# Side-chain changes in a minibinder against a Paenibacillus HTH LytTR-type domain-containing protein

The target is an HTH LytTR-type domain-containing protein from Paenibacillus.

Target sequence: MSMISATTDLEGQSGLVPVRGEDIIFLGTDSSSSIILLHTLDSVFYTTGTLKYWTRVLNASGYTFYLADRNNSINIHNIVEINSLLKVAYFERERTKDSKYCTMSKSGIKKVCQLVGELNTSVVFN

Starting binder sequence: HSRKLIRIKYKAEVEVKGKKFIFKADVEVPEENKDEVLREIEEKRDEILRFAGFDPKDAVVKRLEIEV

Structure prediction before any mutation:
Amino acid sequence: MSMISATTDLEGQSGLVPVRGEDIIFLGTDSSSSIILLHTLDSVFYTTGTLKYWTRVLNASGYTFYLADRNNSINIHNIVEINSLLKVAYFERERTKDSKYCTMSKSGIKKVCQLVGELNTSVVFN
Amino acid sequence: HSRKLIRIKYKAEVEVKGKKFIFKADVEVPEENKDEVLREIEEKRDEILRFAGFDPKDAVVKRLEIEV
Repeated sequence: MSMISATTDLEGQSGLVPVRGEDIIFLGTDSSSSIILLHTLDSVFYTTGTLKYWTRVLNASGYTFYLADRNNSINIHNIVEINSLLKVAYFERERTKDSKYCTMSKSGIKKVCQLVGELNTSVVFN
Repeated sequence: HSRKLIRIKYKAEVEVKGKKFIFKADVEVPEENKDEVLREIEEKRDEILRFAGFDPKDAVVKRLEIEV
């Protein structure tokens, strides 16, 4: 288990709060800044850097994150469902309009399927 | 005029080379398209297995549930 120090706001006025690596469902980015969004099921946290850097750091720490498109790095172990037509990963089986999802590129979804198969996770394909 | 729509609920639990996959579909389609849609669901299933690096011919369907 690894803890990441992040903020609860874009400007860092909250100070640092700990985020558990296993609670992160995906990393996002704002293409206009060097801000990384740490998405959990219920919240968003902020840090600086790049998706490539944070993907590498987390995977070196024993997680399995994958850059599934230009703007998203998915925590493979937290995927519970994939819609292959829409190329979207879901992190909850029962979903509302507020439930989070993560998009994948055409090449990204193929690799995500490979990783799901390799890790033998219990993912539902729709 | 409206065609009669049916709801197909599909669930397949598939094992290939020791790996488990779960496939679902839940669609409303015209009744006359039932067999075509079931074929399309299974073709999509096989495509996902190929993405994952498996030959669908190596797959064993462990559980199949279809509701119409």

Every structure and binding outcome here is a computed prediction, not a measurement.

## 1. p.Ile22Glu + p.Phe51Glu

The mutant p.Ile22Glu + p.Phe51Glu is predicted to bind more weakly than the starting design. Binder Ile22, on strand 2, rests against target Val124 and makes a backbone hydrogen bond with target Phe125. Binder Phe51, on helix 1, contacts target Lys110 and Cys113. With both glutamates, the binder cannot be placed reliably. Replacing hydrophobic packing with charge is a plausible cause, but neither change can be blamed alone.

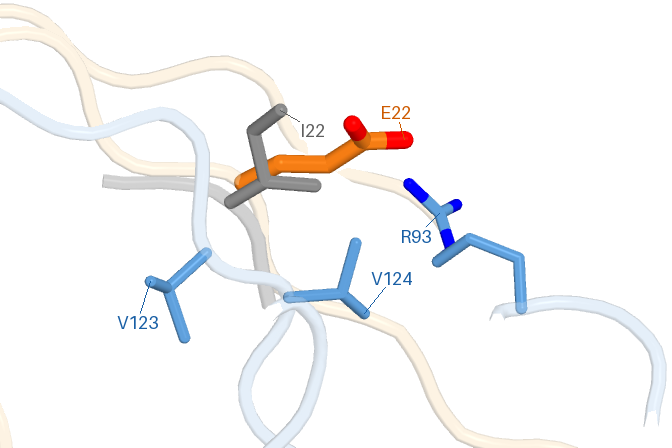
The p.Ile22Glu change near target Arg93, Val123 and Val124, with the old side chain gray, the new one orange and target residues blue. Only one of the repeated predictions is pictured each time, with dashes for its possible hydrogen bonds; only those that persist from model to model count as bonds in the text.

## 2. p.Lys44Glu

The change p.Lys44Glu is predicted to be deleterious. Binder Lys44, on helix 1, only grazes target Ser84, Leu85 and Asn126, yet glutamate leaves the binding mode uncertain. The shorter, negative side chain may suit this spot poorly, though such faint contacts explain little.

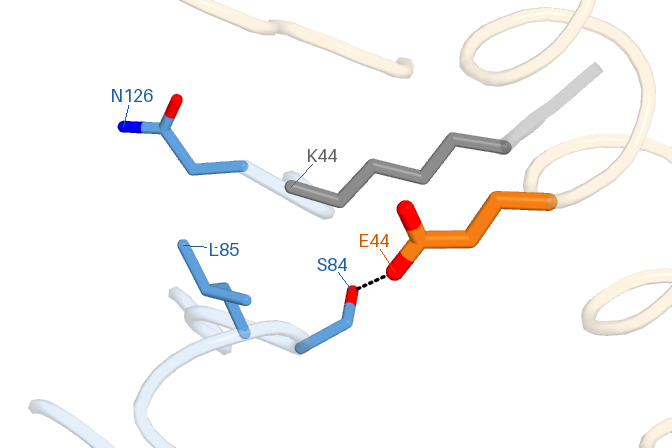
The p.Lys44Glu change beside target Ser84, Leu85 and Asn126.

## 3. p.Lys44Arg

With p.Lys44Arg, the modelled interface improves. Arginine settles against Leu85 in a target loop, which lysine hardly reaches. It keeps the positive charge, and its longer reach and flat guanidinium group probably supply the extra packing. This becomes the best design so far.

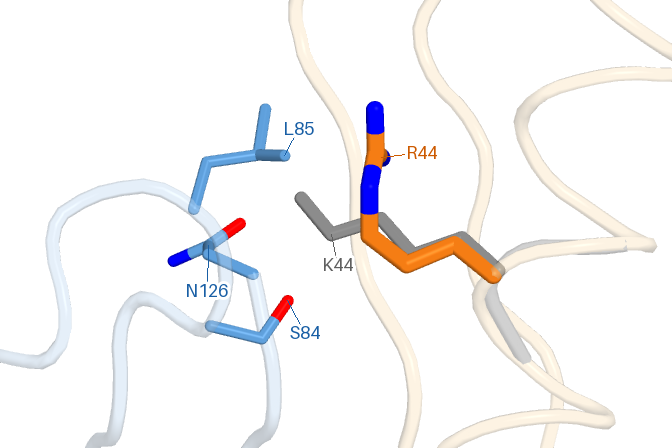
The p.Lys44Arg change beside target Ser84, Leu85 and Asn126.

## 4. p.Phe21Ile

The p.Phe21Ile mutant is predicted to bind far more weakly than the best design so far. Binder Phe21, on strand 2, lies against target Gly117 and Phe125, and no dependable complex emerges with isoleucine. Hydrophobicity alone seems insufficient: a smaller, branched side chain may not fill the space the ring occupies.

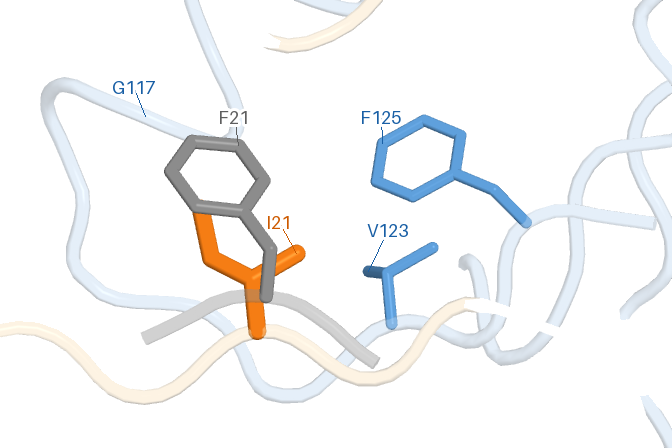
The p.Phe21Ile change with target Gly117, Val123 and Phe125.

## 5. p.Phe51Trp

The change p.Phe51Trp is predicted to be beneficial. Binder Phe51 meets Lys110 and Cys113 on the target helix, and tryptophan keeps both while adding target Ile109. The larger indole ring probably covers more of the helix's nonpolar surface. Trp51 is carried forward with Arg44.

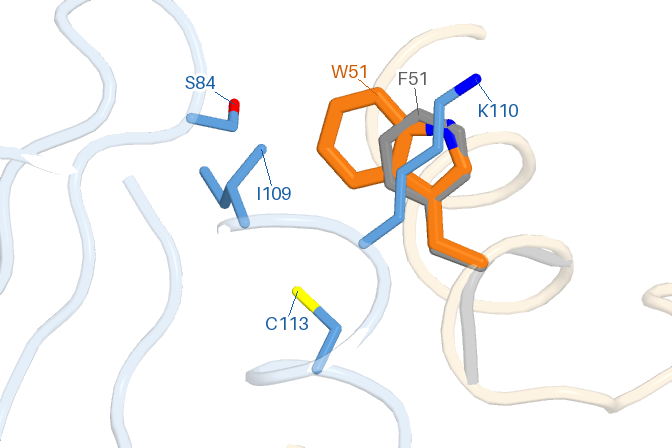
The p.Phe51Trp change with target Ser84, Ile109, Lys110 and Cys113.

## 6. p.Lys24Tyr

With p.Lys24Tyr, the modelled interface deteriorates. Binder Lys24, on strand 2, leans on target Val124 and shares a backbone hydrogen bond with target Phe125. Tyrosine preserves the bond but loses the Val124 packing, which may account for the decline in this background. Lys24 stays.

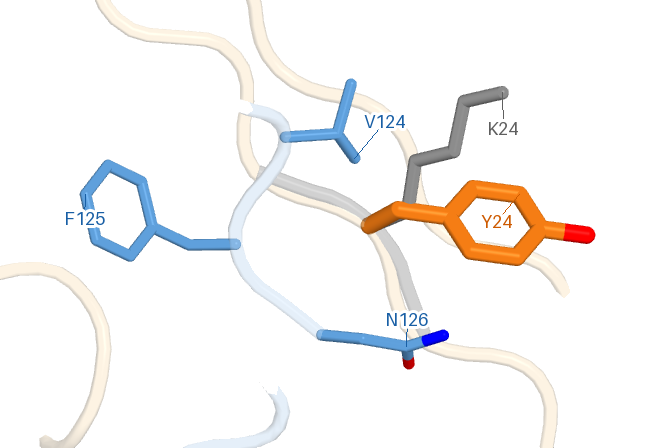
The p.Lys24Tyr change alongside target Val124, Phe125 and Asn126.

## 7. p.Ala52Asp

The change p.Ala52Asp is predicted to be severely damaging. Binder Ala52, on helix 1, sits against target Cys113, and the aspartate mutant has no trustworthy placement. A carboxylate here would probably have to shed water in nonpolar surroundings with no compensating partner.

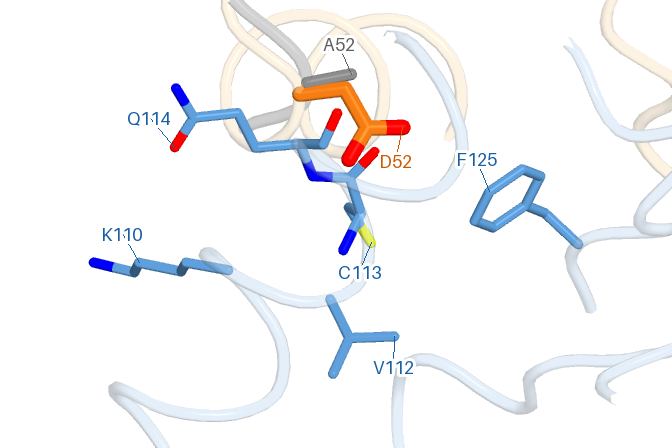
The p.Ala52Asp mutant laid onto the earlier design's pose, with target Lys110, Val112, Cys113, Gln114 and Phe125.

## 8. p.Phe23Ala + p.Ala25Gln

Combining p.Phe23Ala + p.Ala25Gln gives much weaker predicted binding. On binder strand 2, Phe23 contacts target Phe125, while Ala25 only brushes target Asn126. The mutant cannot be positioned with confidence. Losing the contact between aromatic rings is a reasonable explanation, but the bulkier glutamine may also contribute.

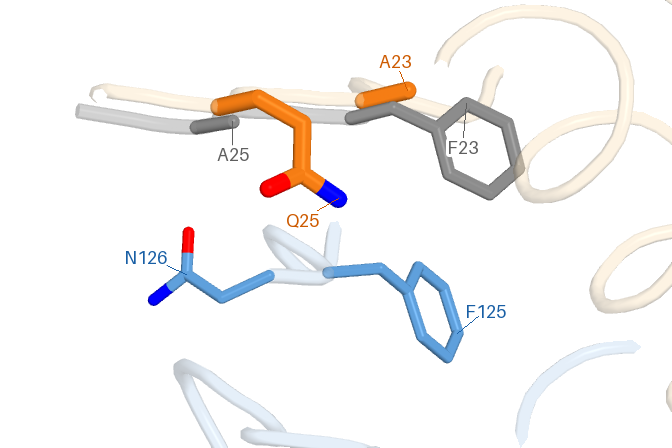
The p.Phe23Ala + p.Ala25Gln changes near target Phe125 and Asn126.

## 9. p.Lys19Leu + p.Phe23Tyr

The pair p.Lys19Leu + p.Phe23Tyr is predicted to be strongly deleterious. Binder Lys19, on strand 2, contacts target Gly117 and Asn120 and hydrogen-bonds to the backbone of target Glu118. Leucine's side chain cannot donate such a bond, and tyrosine adds a hydroxyl to the ring that meets target Phe125. Either could matter, and there is no reliable mutant complex to inspect.

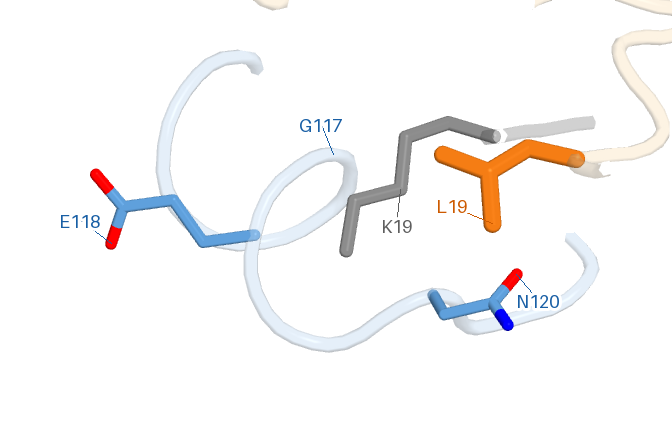
The p.Lys19Leu change near target Gly117, Glu118 and Asn120.

## 10. p.Lys19Arg + p.Ala52Leu

The mutant p.Lys19Arg + p.Ala52Leu is predicted to bind more tightly. Binder Arg19 trades lysine's contacts for hydrogen bonds to the backbone of target Val116, Gly117, Leu119 and Thr121. Here the target helix runs into a loop, an arrangement that typically exposes carbonyl oxygens well suited to a guanidinium group.

Binder Leu52 keeps alanine's contact with target Cys113 and extends to Val116, Gly117 and Phe125, apparently filling nonpolar space between the target's helix and strand. Meanwhile, binder Trp51 gains a backbone hydrogen bond with target Gln114, and binder Phe21 loses its packing against target Gly117. The credit cannot be divided between the changes, and both join the best design so far.

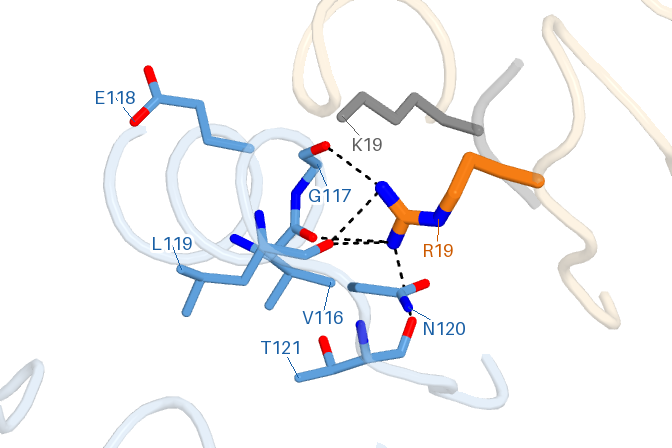
The p.Lys19Arg change with target residues Val116 through Thr121.

## 11. p.Phe54Met

The change p.Phe54Met is predicted to be damaging. Phe54, in a binder loop, only skims target Gly117, and methionine makes no lasting target contact. Binder Arg19 also loses its bonds to the target backbone at Val116, Leu119 and Thr121, instead packing against target Gly117 and Asn120 and hydrogen-bonding to the latter. The ring may therefore help indirectly, by positioning Arg19.

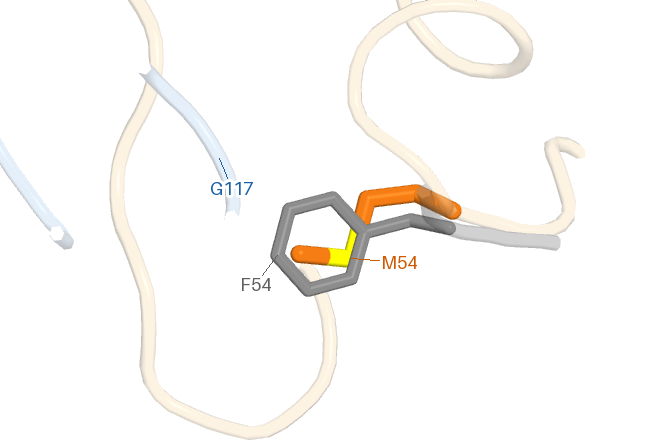
The p.Phe54Met change near target Gly117.

## 12. p.Phe21Ala + p.Ile22Val

With p.Phe21Ala + p.Ile22Val, the modelled interface deteriorates sharply. Binder Phe21 now only lightly touches target Val116, Val123 and Phe125, and alanine has no persistent target contact. Binder Val22 retains isoleucine's contacts. Binder Arg19 again loses its bonds to target Val116, Leu119 and Thr121 and rests against target Asn120. The missing ring may disturb the local structure, although this pair alone cannot establish that.

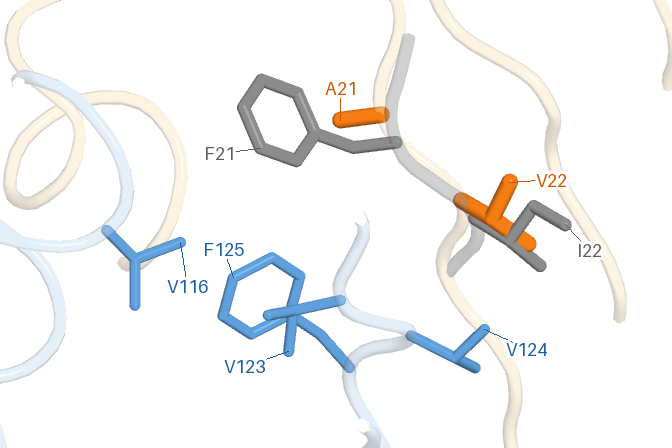
The p.Phe21Ala + p.Ile22Val changes with target Val116, Val123, Val124 and Phe125.

## 13. p.Leu52Glu

The p.Leu52Glu mutant is predicted to bind far more weakly. Binder Leu52 nestles among target Cys113, Val116, Gly117 and Phe125, whereas glutamate yields no convincing bound arrangement. As with aspartate, the likely problem is burying a charge in a hydrophobic patch.

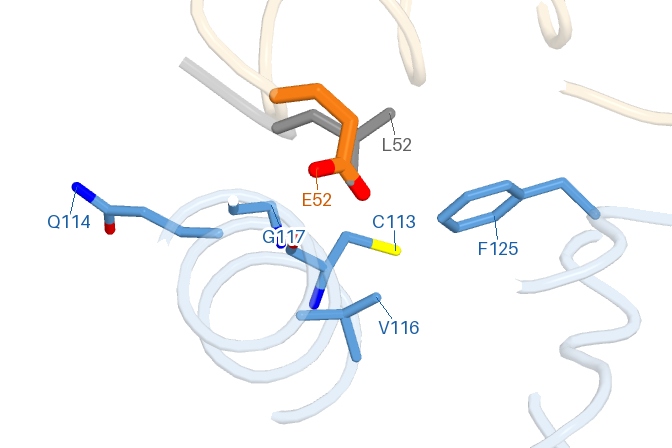
The p.Leu52Glu change among target Cys113, Gln114, Val116, Gly117 and Phe125.

## 14. p.Lys24Asn + p.Trp51Val

Together, p.Lys24Asn + p.Trp51Val are predicted to be highly deleterious. Binder Lys24 lies along target Val124 and Phe125, while binder Trp51 covers target Ile109, Lys110 and Cys113. The mutant's placement is unresolved. Valine is probably too small to replace the indole, and it favors helices less, while asparagine is a poor strand former. Their effects cannot be separated here.

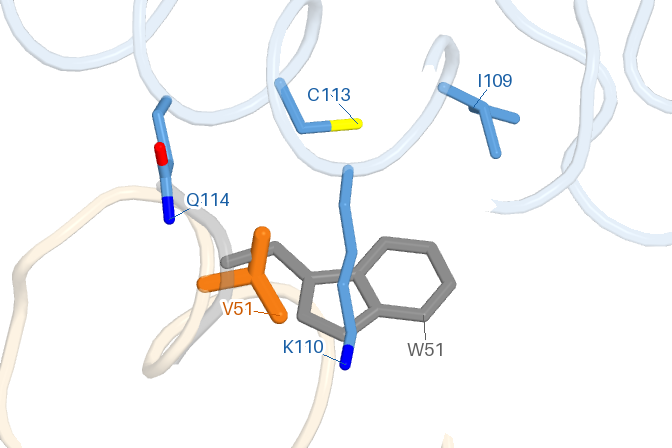
The p.Trp51Val change with target Ile109, Lys110, Cys113 and Gln114.

## 15. p.Arg19Trp + p.Phe54Tyr

For p.Arg19Trp + p.Phe54Tyr, predicted binding is much weaker. Binder Trp19 touches and hydrogen-bonds to target Asn120, but arginine's network with the target backbone is gone. Binder Tyr54 only grazes target Gly117 and Asn120. Elsewhere, binder Leu52 loses contact with target Gly117, and binder Arg44 gains a hydrogen bond to target Ser84. An indole cannot reproduce arginine's spread of donors, which may explain the loss, though the tyrosine could share responsibility.

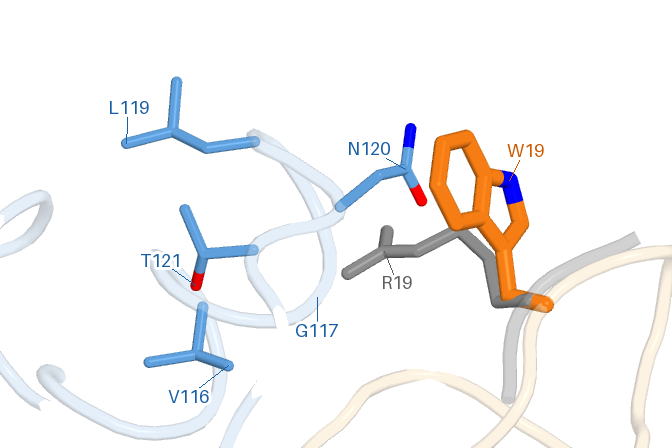
The p.Arg19Trp change with target Val116, Gly117, Leu119, Asn120 and Thr121.

## 16. p.Ile22Val

On its own, p.Ile22Val is predicted to be neutral. Both residues are beta-branched and comfortable in a strand, and both contact target Val124 while bonding through the backbone to target Phe125. This points to p.Phe21Ala as the damaging change in mutant 12. Ile22 is retained.

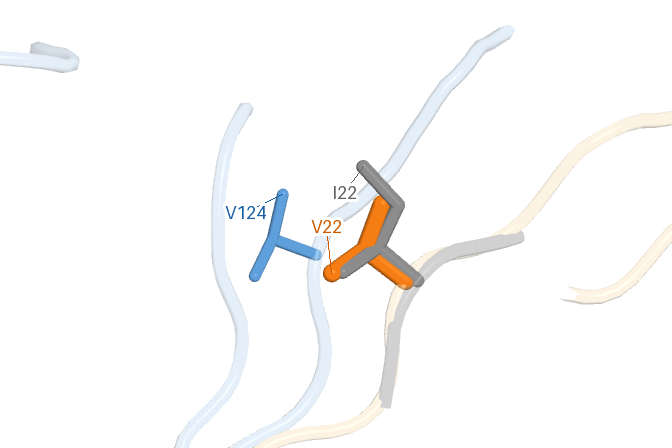
The p.Ile22Val change beside target Val124.

## 17. p.Leu52Ser

With p.Leu52Ser, the modelled interface deteriorates greatly. Serine hydrogen-bonds to the backbone of target Cys113 but gives up leucine's packing across the target's helix and Phe125. Binder Arg19 also loses its bond to target Leu119 and comes to rest against target Asn120. The new polar contact appears to be a poor trade for hydrophobic burial.

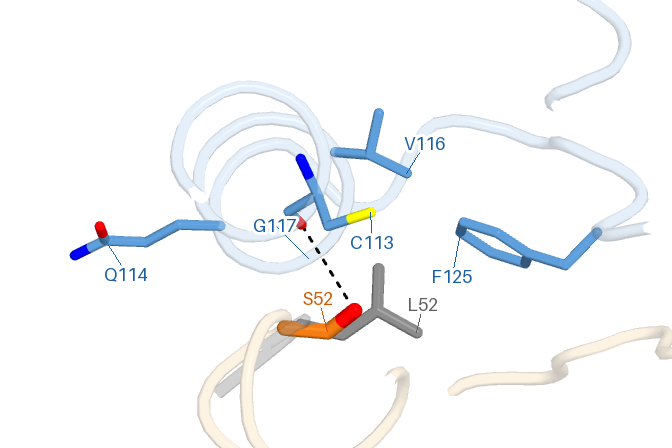
The p.Leu52Ser change among target Cys113, Gln114, Val116, Gly117 and Phe125.

## 18. p.Lys24Tyr

Repeated in a binder that now has Arg19 and Leu52, p.Lys24Tyr is predicted to be tolerated, with no clear gain. Tyrosine keeps the backbone bond to target Phe125, and this time it holds on to target Val124 and adds Asn126. The contrast with mutant 6 suggests that retaining Val124 packing matters, and that a change's effect can depend on its background. Lys24 stays.

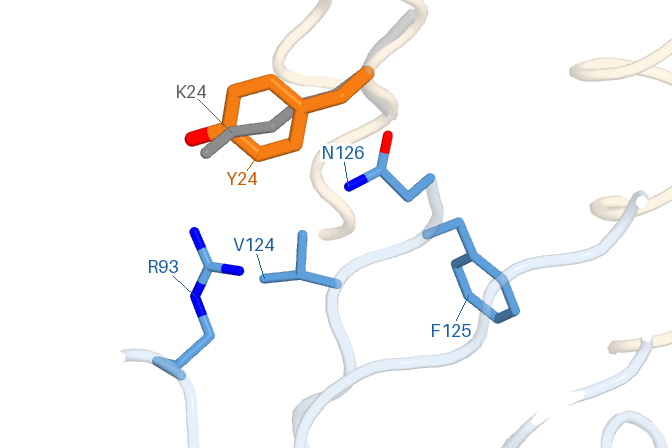
The p.Lys24Tyr change with target Arg93, Val124, Phe125 and Asn126.

## 19. p.Lys24Val

The change p.Lys24Val leaves predicted binding about the same. Valine preserves lysine's contact with target Val124 and backbone bond with target Phe125, and also reaches target Asn126. A positive charge seems unnecessary here, and the added contact brings no evident benefit. The change is not carried forward.

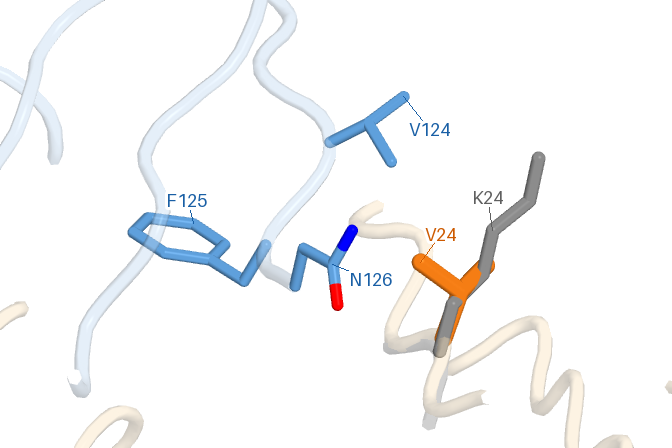
The p.Lys24Val change alongside target Val124, Phe125 and Asn126.

## What this target wants from a binder

The best design overall is mutant 10, which carries p.Lys19Arg + p.Lys44Arg + p.Phe51Trp + p.Ala52Leu. Its interface is modelled with confidence, and it is predicted to bind far more tightly than the starting design.

Final binder sequence: HSRKLIRIKYKAEVEVKGRKFIFKADVEVPEENKDEVLREIEERRDEILRWLGFDPKDAVVKRLEIEV

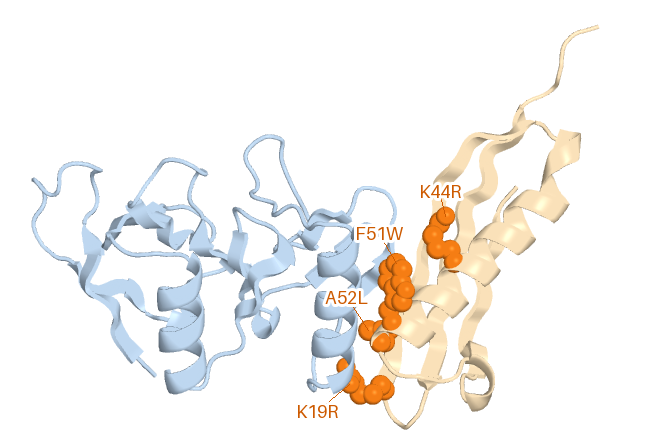
The whole final complex, with the target pale blue, the binder pale orange and the side chains that differ from the start as orange spheres.

The predictions favor a binder strand that pairs with target Phe125 through the backbone of binder positions 22 and 24, with both side chains against target Val124. Isoleucine or valine serves at 22, and lysine, tyrosine or valine at 24 in the final background. Binder Phe23 and Ile48 add hydrophobic contact with target Phe125, though Phe23 is only changed in pairs and Ile48 is never varied.

On the binder helix, they favor a large aromatic at 51 against target Ile109, Lys110 and Cys113, leucine at 52 between the target's helix and strand, and arginine at 44 against target Leu85. At binder position 19, arginine, which arrives together with Leu52, supplies donors for the target backbone where the helix ends.

The predictions argue against acidic residues at binder positions 44 and 52, serine at 52, and replacing binder Phe21 or Phe54. Those rings make little direct contact with the target in the final model, yet they appear to support the residues that do.